Substitutions in a Helical Minibinder Against a Stress-Response Barrel Protein

The starting design was an 86-residue minibinder that laid two helices against a stress-response A/B barrel domain-containing protein from Verrucomicrobiae. All structures here were modeled, and every effect on binding is a prediction, not a measurement.

Target sequence: MIHYIAFYTLKDGVTSENIEEMIRMSRSRLLKINEAHNVRSGRTIQEKSEFPFFVSADFESMDKLAIFREDPQNLKFEREVIQPHTKDCKEYLFETEPGKDIKYS

Starting binder sequence: SLEAEFRAFARDERAYYQERIDAAEDSIEKIKAEAEEAGGSASEAERASFERRIRLRQEYIEDKRRQLEERLREKRAEFERLEAAQ

In silico complex, binder last:
């Protein structure tokens, strides 16, 4: 399983309302892509963060990630959410073992 | 009606899958154009990479067609069960 995390910096003037819309749009667009599992997005709770917004998902392989990148819903997400509101993105890819989560109480 | 509900479901499902099939076919054509631009100067490894990228999308298209057929078959069976209960 491949774990994908994208961290975004925001353009000047992006408001809290804009970020809430970005989260809604990430869900409405990316959850429609069958190849993407466990899609998550969120905003920072830190007062000062280089990366106020993130998206993450799991893929069965690098090939499935490549297909995701060109899915029409992802392209719409890029055009409607990423291009208008973000300056930069740092993407990280990790190999994971499904079902070996660490639990803390 | 149940029949109208099935037709609406089928229309929406066909649109979802066709959009993805069309996008993948477009991507294949772009990859073929890249391969033609590389031409005879492409290494054996580069040619294999173009072929793998094309094959990946062809398999994806076949998978999407199979998924659509399965979803419509399952929904039709559900519709027929509900009709039989009337």

On the binder's first helix, Tyr16 hydrogen-bonded to the backbone of target Lys32, and Ser27 to target Glu70. Glu19, Arg20 and Ala23 gathered around target Pro72, with Glu19 forming a salt bridge to target Lys76 and Arg20 to target Asp71. On the second helix, Leu56 and Tyr60 lay against target Ile67, while Arg52, Arg57 and Lys64 paired with the target's Asp63, Glu70 and Glu35, respectively. Each round altered the best binder so far, called the parent.

Round 1 introduced Arg53Lys and Leu56Ala, and the modeled interface was plausibly more stable. Position 53 had no lasting target contact with either side chain. Ala56 kept leucine's contact with target Asp63 but no longer reached target Ile67, and binder Tyr60 gained packing against target Glu35. Less bulk may have let the second helix settle, although neither substitution was tested alone. Both were carried forward.

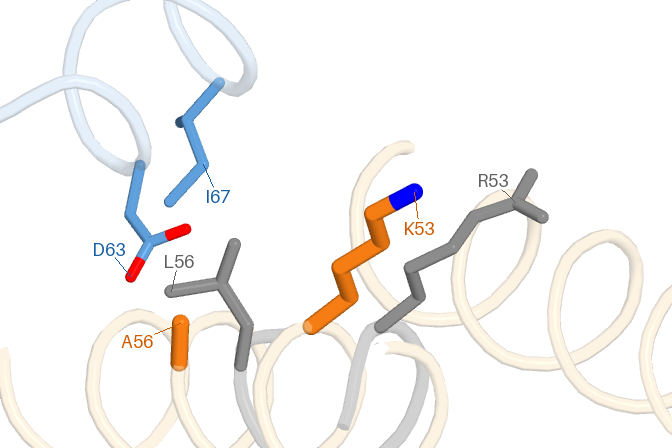
Leu56Ala and Arg53Lys with target Asp63 and Ile67; close-ups show old side chains in gray, new ones in orange and target residues in blue. In every panel, a dashed line is a polar contact in that particular model; the text counts only contacts that most of the models share.

Given Tyr17Met, Arg20Lys and Ala56Asp in round 2, binding was expected to diminish. Met17 lost a faint contact with target Asn34, while Lys20 preserved the salt bridge to target Asp71 and reached the target's Lys32 backbone and Pro72. Asp56 placed a negative charge beside target Asp63, and that repulsion was the likeliest cost. The parent was retained.

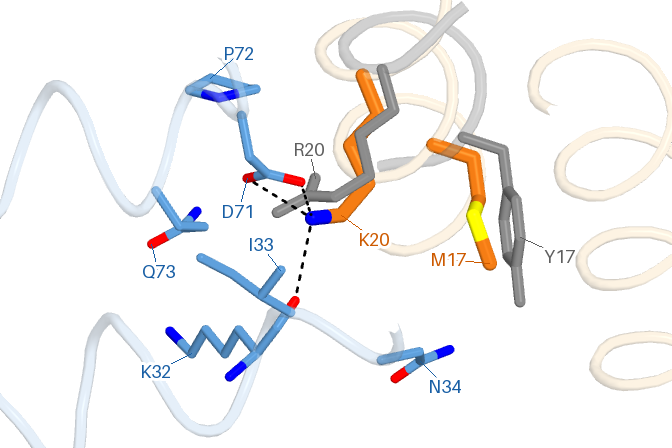
Arg20Lys and Tyr17Met with target Lys32, Asn34, Asp71 and Pro72.

When round 3 made Ala23Trp, Ala56His and Arg57Tyr, predicted binding fell sharply, and the variant was dropped. No reliable pose emerged, so the new contacts were unknown. Large rings had replaced alanines lying against target Pro72 and Asp63, and tyrosine could not reproduce Arg57's salt bridge to target Glu70. Crowding or lost charge could have been responsible.

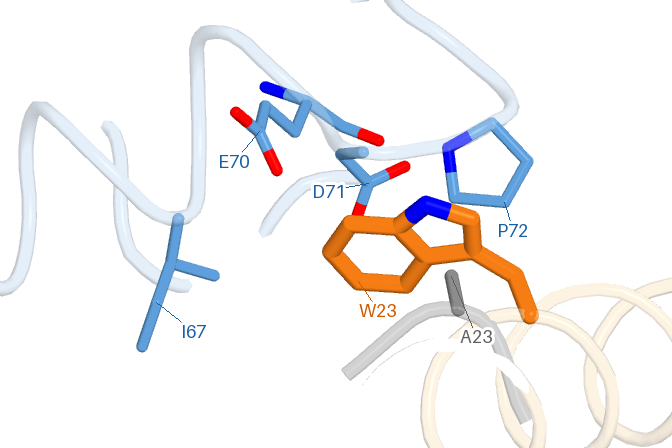
Ala23Trp with target Ile67, Glu70, Asp71 and Pro72.

Predicted affinity after round 4's Glu19Leu, Ser27Gly and Arg52His stood far below the parent's. The variant could not be placed with confidence and was discarded. It had altered a contact with target Pro72, removed the hydroxyl that bonded to target Glu70, and given target Asp63 a mostly neutral partner in place of arginine. Glycine also tends to weaken helices.

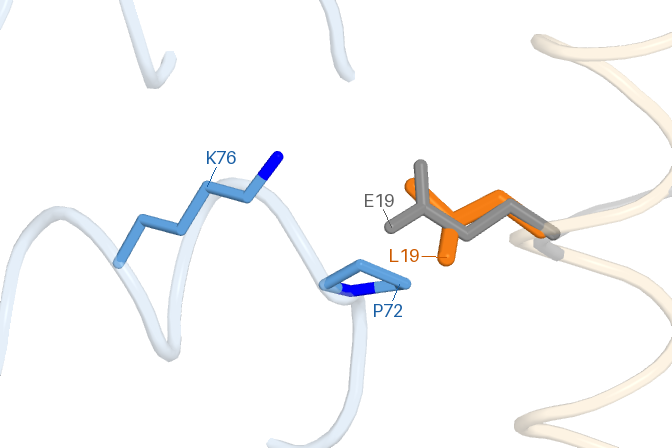
Glu19Leu, laid onto the parent's pose, with target Pro72 and Lys76.

Under Tyr17His, Ala24Trp and Ser27Pro in round 5, computed binding was much worse, and the parent stayed. The binder's position was uncertain. Tyr17 had only grazed the target and Ala24 had no steady contact, which made Pro27 a natural suspect: proline interrupts a helix's backbone hydrogen bonds. The bulk of Trp24 could also have interfered.

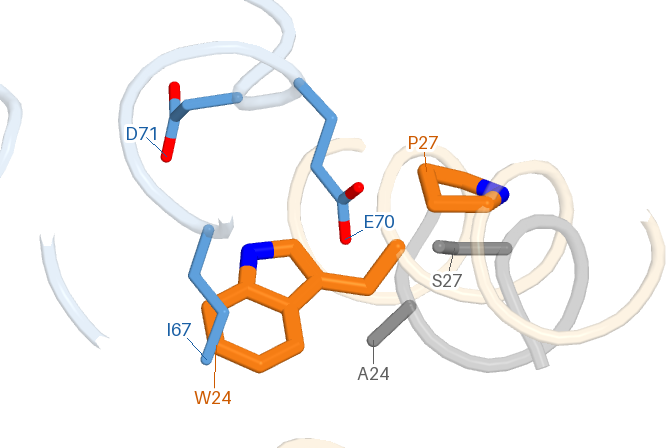
Ala24Trp and Ser27Pro, laid onto the parent's pose, with target Ile67, Glu70 and Asp71.

Carrying Glu19Ile, Arg20Lys and Arg57Lys, the modeled complex of round 6 appeared far less stable and was set aside. It had no dependable pose. Lysine kept the charge of the arginines that paired with target Asp71 and Glu70, but lacked their reach and broad hydrogen-bonding ends. Since Lys20 had formed its salt bridge in round 2, the fault may have lain more with Lys57 or with the branched Ile19 beside target Pro72.

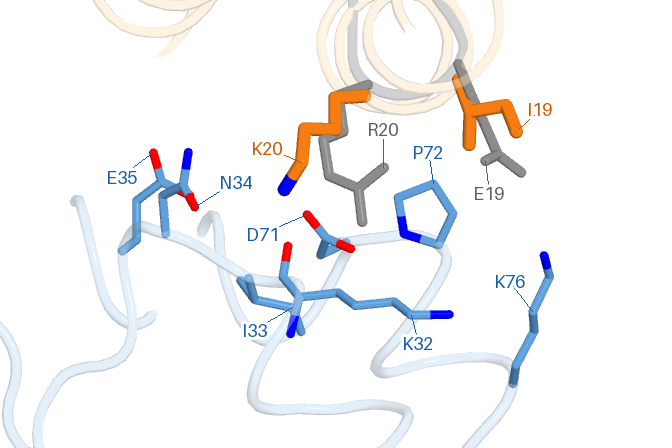
Arg20Lys and Glu19Ile, laid onto the parent's pose, with target Asn34, Asp71, Pro72 and Lys76.

After Tyr16Glu and Ala23Val in round 7, the predicted interface was about as stable as before. Glu16 traded tyrosine's packing and backbone hydrogen bond at target Lys32 for a salt bridge to that residue, and binder Arg20 took over the backbone bond. Val23 touched target Glu70 as well as Pro72. Gains and losses seemed to balance, and neither substitution was kept.

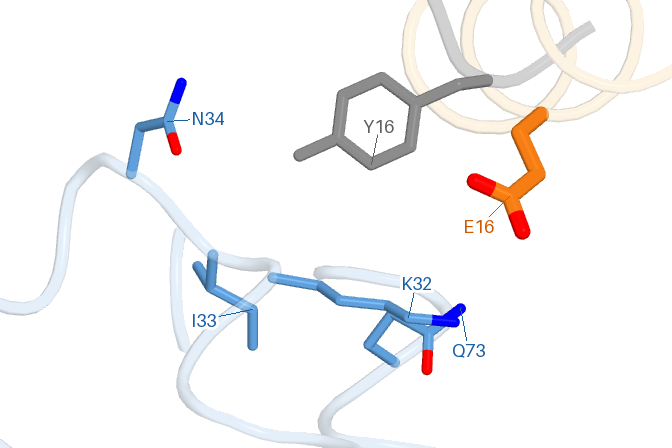
Tyr16Glu with target Lys32, Ile33, Asn34 and Gln73.

Given Glu19Tyr and Ser27Glu in round 8, expected binding was greatly diminished, and the pair was rejected. No convincing complex was obtained. An aromatic ring had replaced the glutamate against target Pro72, and a negative charge had replaced the hydroxyl facing target Glu70, where repulsion was plausible.

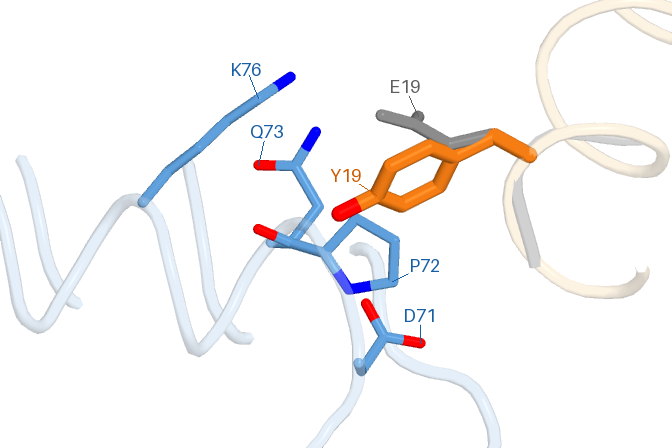
Glu19Tyr, laid onto the parent's pose, with target Asp71, Pro72, Gln73 and Lys76.

When round 9 made Ala24Lys, Lys64Arg and Gln67Asn, predicted binding dropped steeply. Lys24 gained a salt bridge to target Glu70, and Arg64 kept the one to target Glu35 but approached the target's own positively charged Lys64. Asn67, like the glutamine before it, made only glancing contact. The binder shifted: Glu19 and Ala23 left target Pro72, and Tyr16 moved its backbone bond from target Lys32 to Asn34. The new salt bridge apparently did not repay this disruption, and the parent remained.

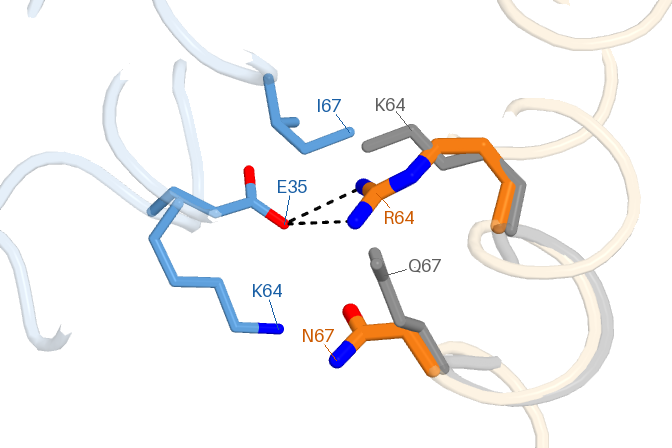
Lys64Arg and Gln67Asn, with the parent laid onto the new pose, beside target Glu35, Lys64 and Ile67.

Predicted affinity after Tyr16Gln, Glu19Lys and Tyr60Gln in round 10 lay far beneath the parent's, and none was kept. With the pose unresolved, the cause could only be inferred. The rings that packed against target Lys32 and Ile67 were gone, and position 19 had turned positive near target Lys76.

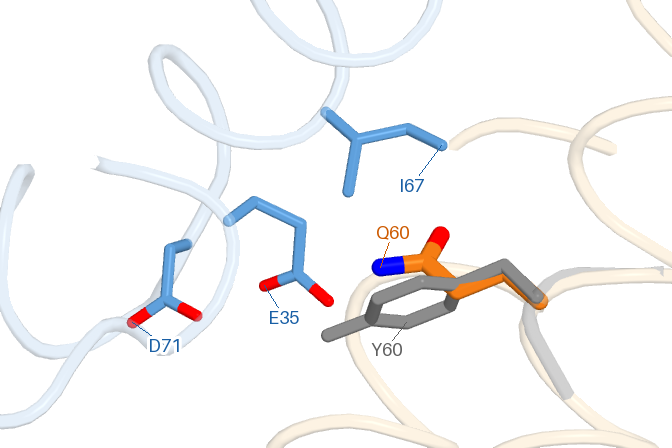
Tyr60Gln, laid onto the parent's pose, with target Glu35, Ile67 and Asp71.

Under round 11's Tyr16Leu, Ala56Arg and Tyr60Arg, modeled binding was much worse, and the variant, which lacked a trustworthy pose, was abandoned. Leucine could not supply tyrosine's side-chain hydrogen bond. Arginines might have seemed suited to target Asp63 and Glu35, but long charged side chains may have fitted poorly around the nonpolar target Ile67.

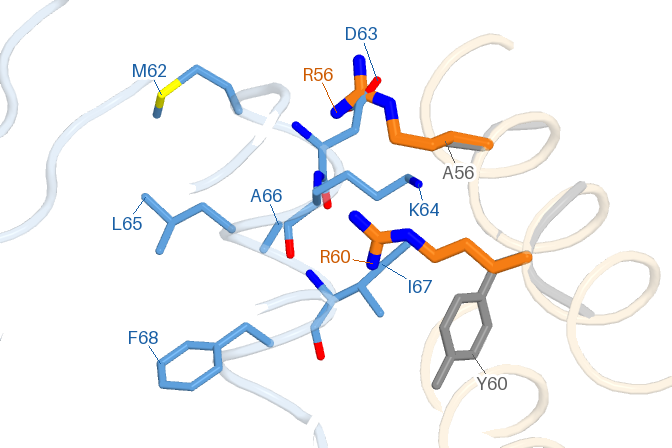
Tyr60Arg and Ala56Arg, laid onto the parent's pose, with target Asp63, Lys64, Ala66 and Ile67.

Carrying Tyr17Leu, Lys30Arg and Leu68Tyr, the modeled complex of round 12 appeared more stable. Leu17 and Tyr68 had no persistent target contact, and Arg30 only brushed target Glu70. Elsewhere, binder Tyr16 gained a hydrogen bond to target Asp71 and packing against target Gln73, while Arg20 gained packing on target Pro72 and lost its salt bridge to Asp71. The benefit was probably indirect, and all three substitutions entered the parent.

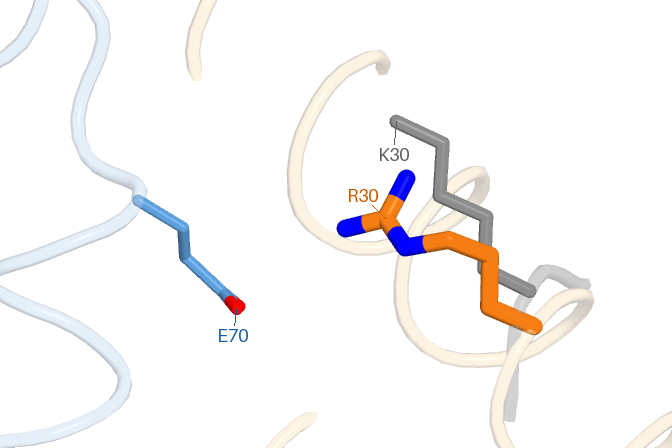
Lys30Arg with target Glu70.

After Glu19Gln, Ala24Gly and Ala56Leu in round 13, the predicted interface was far less stable, so the parent was unchanged. No firm pose was found. Glutamine removed the charge that paired with target Lys76, glycine may have loosened the first helix near target Glu70, and leucine restored the bulk beside target Asp63 that round 1 had removed.

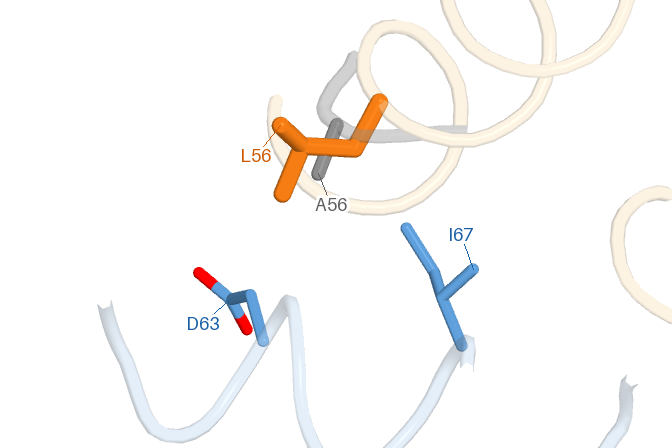
Ala56Leu with target Asp63 and Ile67.

Given Ser27Ala, Tyr60Ala and Gln67Leu in round 14, binding was expected to improve. Ala27 gave up the hydrogen bond to target Glu70, and Ala60 left target Glu35 but still met Ile67. Leu67 packed against target Asn34, which glutamine had only skimmed. Binder Tyr16 extended its packing to target Asp71 and Pro72, and Arg20 bonded to target Asn34, while Ala23 lost target Pro72 and binder Lys64 lost target Asn34 and Glu35. A closer fit around Tyr16 and Arg20 may have outweighed the losses. All three were carried forward.

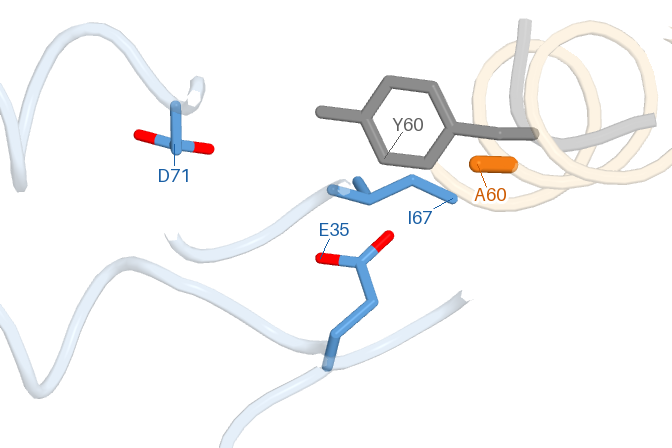
Tyr60Ala with target Glu35, Ile67 and Asp71.

When round 15 made Tyr16Arg and Ala60Ser, predicted binding declined greatly. The binder moved, Arg16 held none of tyrosine's contacts, and Ser60 left target Ile67 and merely grazed target Leu75. Losing the well-embedded ring was a likely cause, though the polar serine may have contributed. Both were discarded.

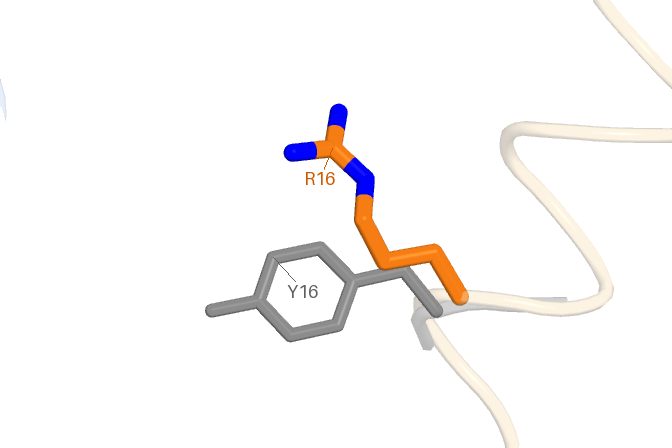
Tyr16Arg, with the parent laid onto the new pose and no target residue near enough to draw.

Predicted affinity after Glu5Arg and Asp26Ser in round 16 stood roughly level with the parent's. Neither position engaged the target before or after. Binder Lys64 gained a hydrogen bond to the backbone of target Lys32 without evident benefit, and the parent was kept.

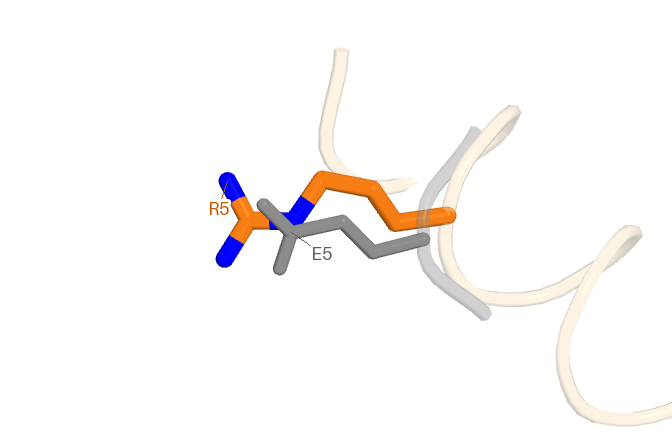
Glu5Arg, with no target residue near enough to draw.

The best design was therefore that of round 14, combining Tyr17Leu, Ser27Ala, Lys30Arg, Arg53Lys, Leu56Ala, Tyr60Ala, Gln67Leu and Leu68Tyr. Its interface was modeled with confidence, and its predicted binding far exceeded that of the starting design.

Final binder sequence: SLEAEFRAFARDERAYLQERIDAAEDAIERIKAEAEEAGGSASEAERASFERKIRARQEAIEDKRRLYEERLREKRAEFERLEAAQ

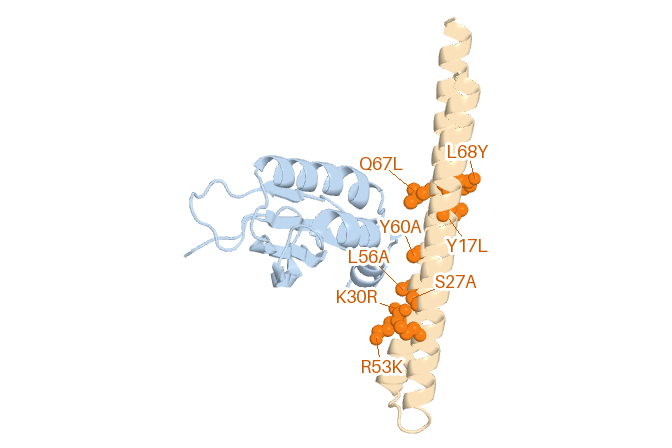
The final complex, with the target in pale blue, the binder in pale orange and side chains that differ from the start as orange spheres.

For this target, the predictions favored tyrosine at binder position 16, packed among target Lys32, Asp71, Pro72 and Gln73 and hydrogen-bonded to Asp71 and the Lys32 backbone, although glutamate was tolerated there in an earlier parent alongside Val23. They favored Glu19 against target Pro72 and Lys76, and arginines facing the target's acids: Arg20 at Glu35 and Asp71, Arg52 at Asp63, and Arg57 at Glu70. Small alanines suited positions 56 and 60, against target Asp63 and Ile67, and leucine suited position 67, against target Asn34. Because substitutions always came in groups, these preferences remained inferences. The predictions argued against like charges near target Asp63, Glu70, Lys64 or Lys76, large side chains at position 56, glycine or proline within the first helix, and any replacement of Glu19 that was tried.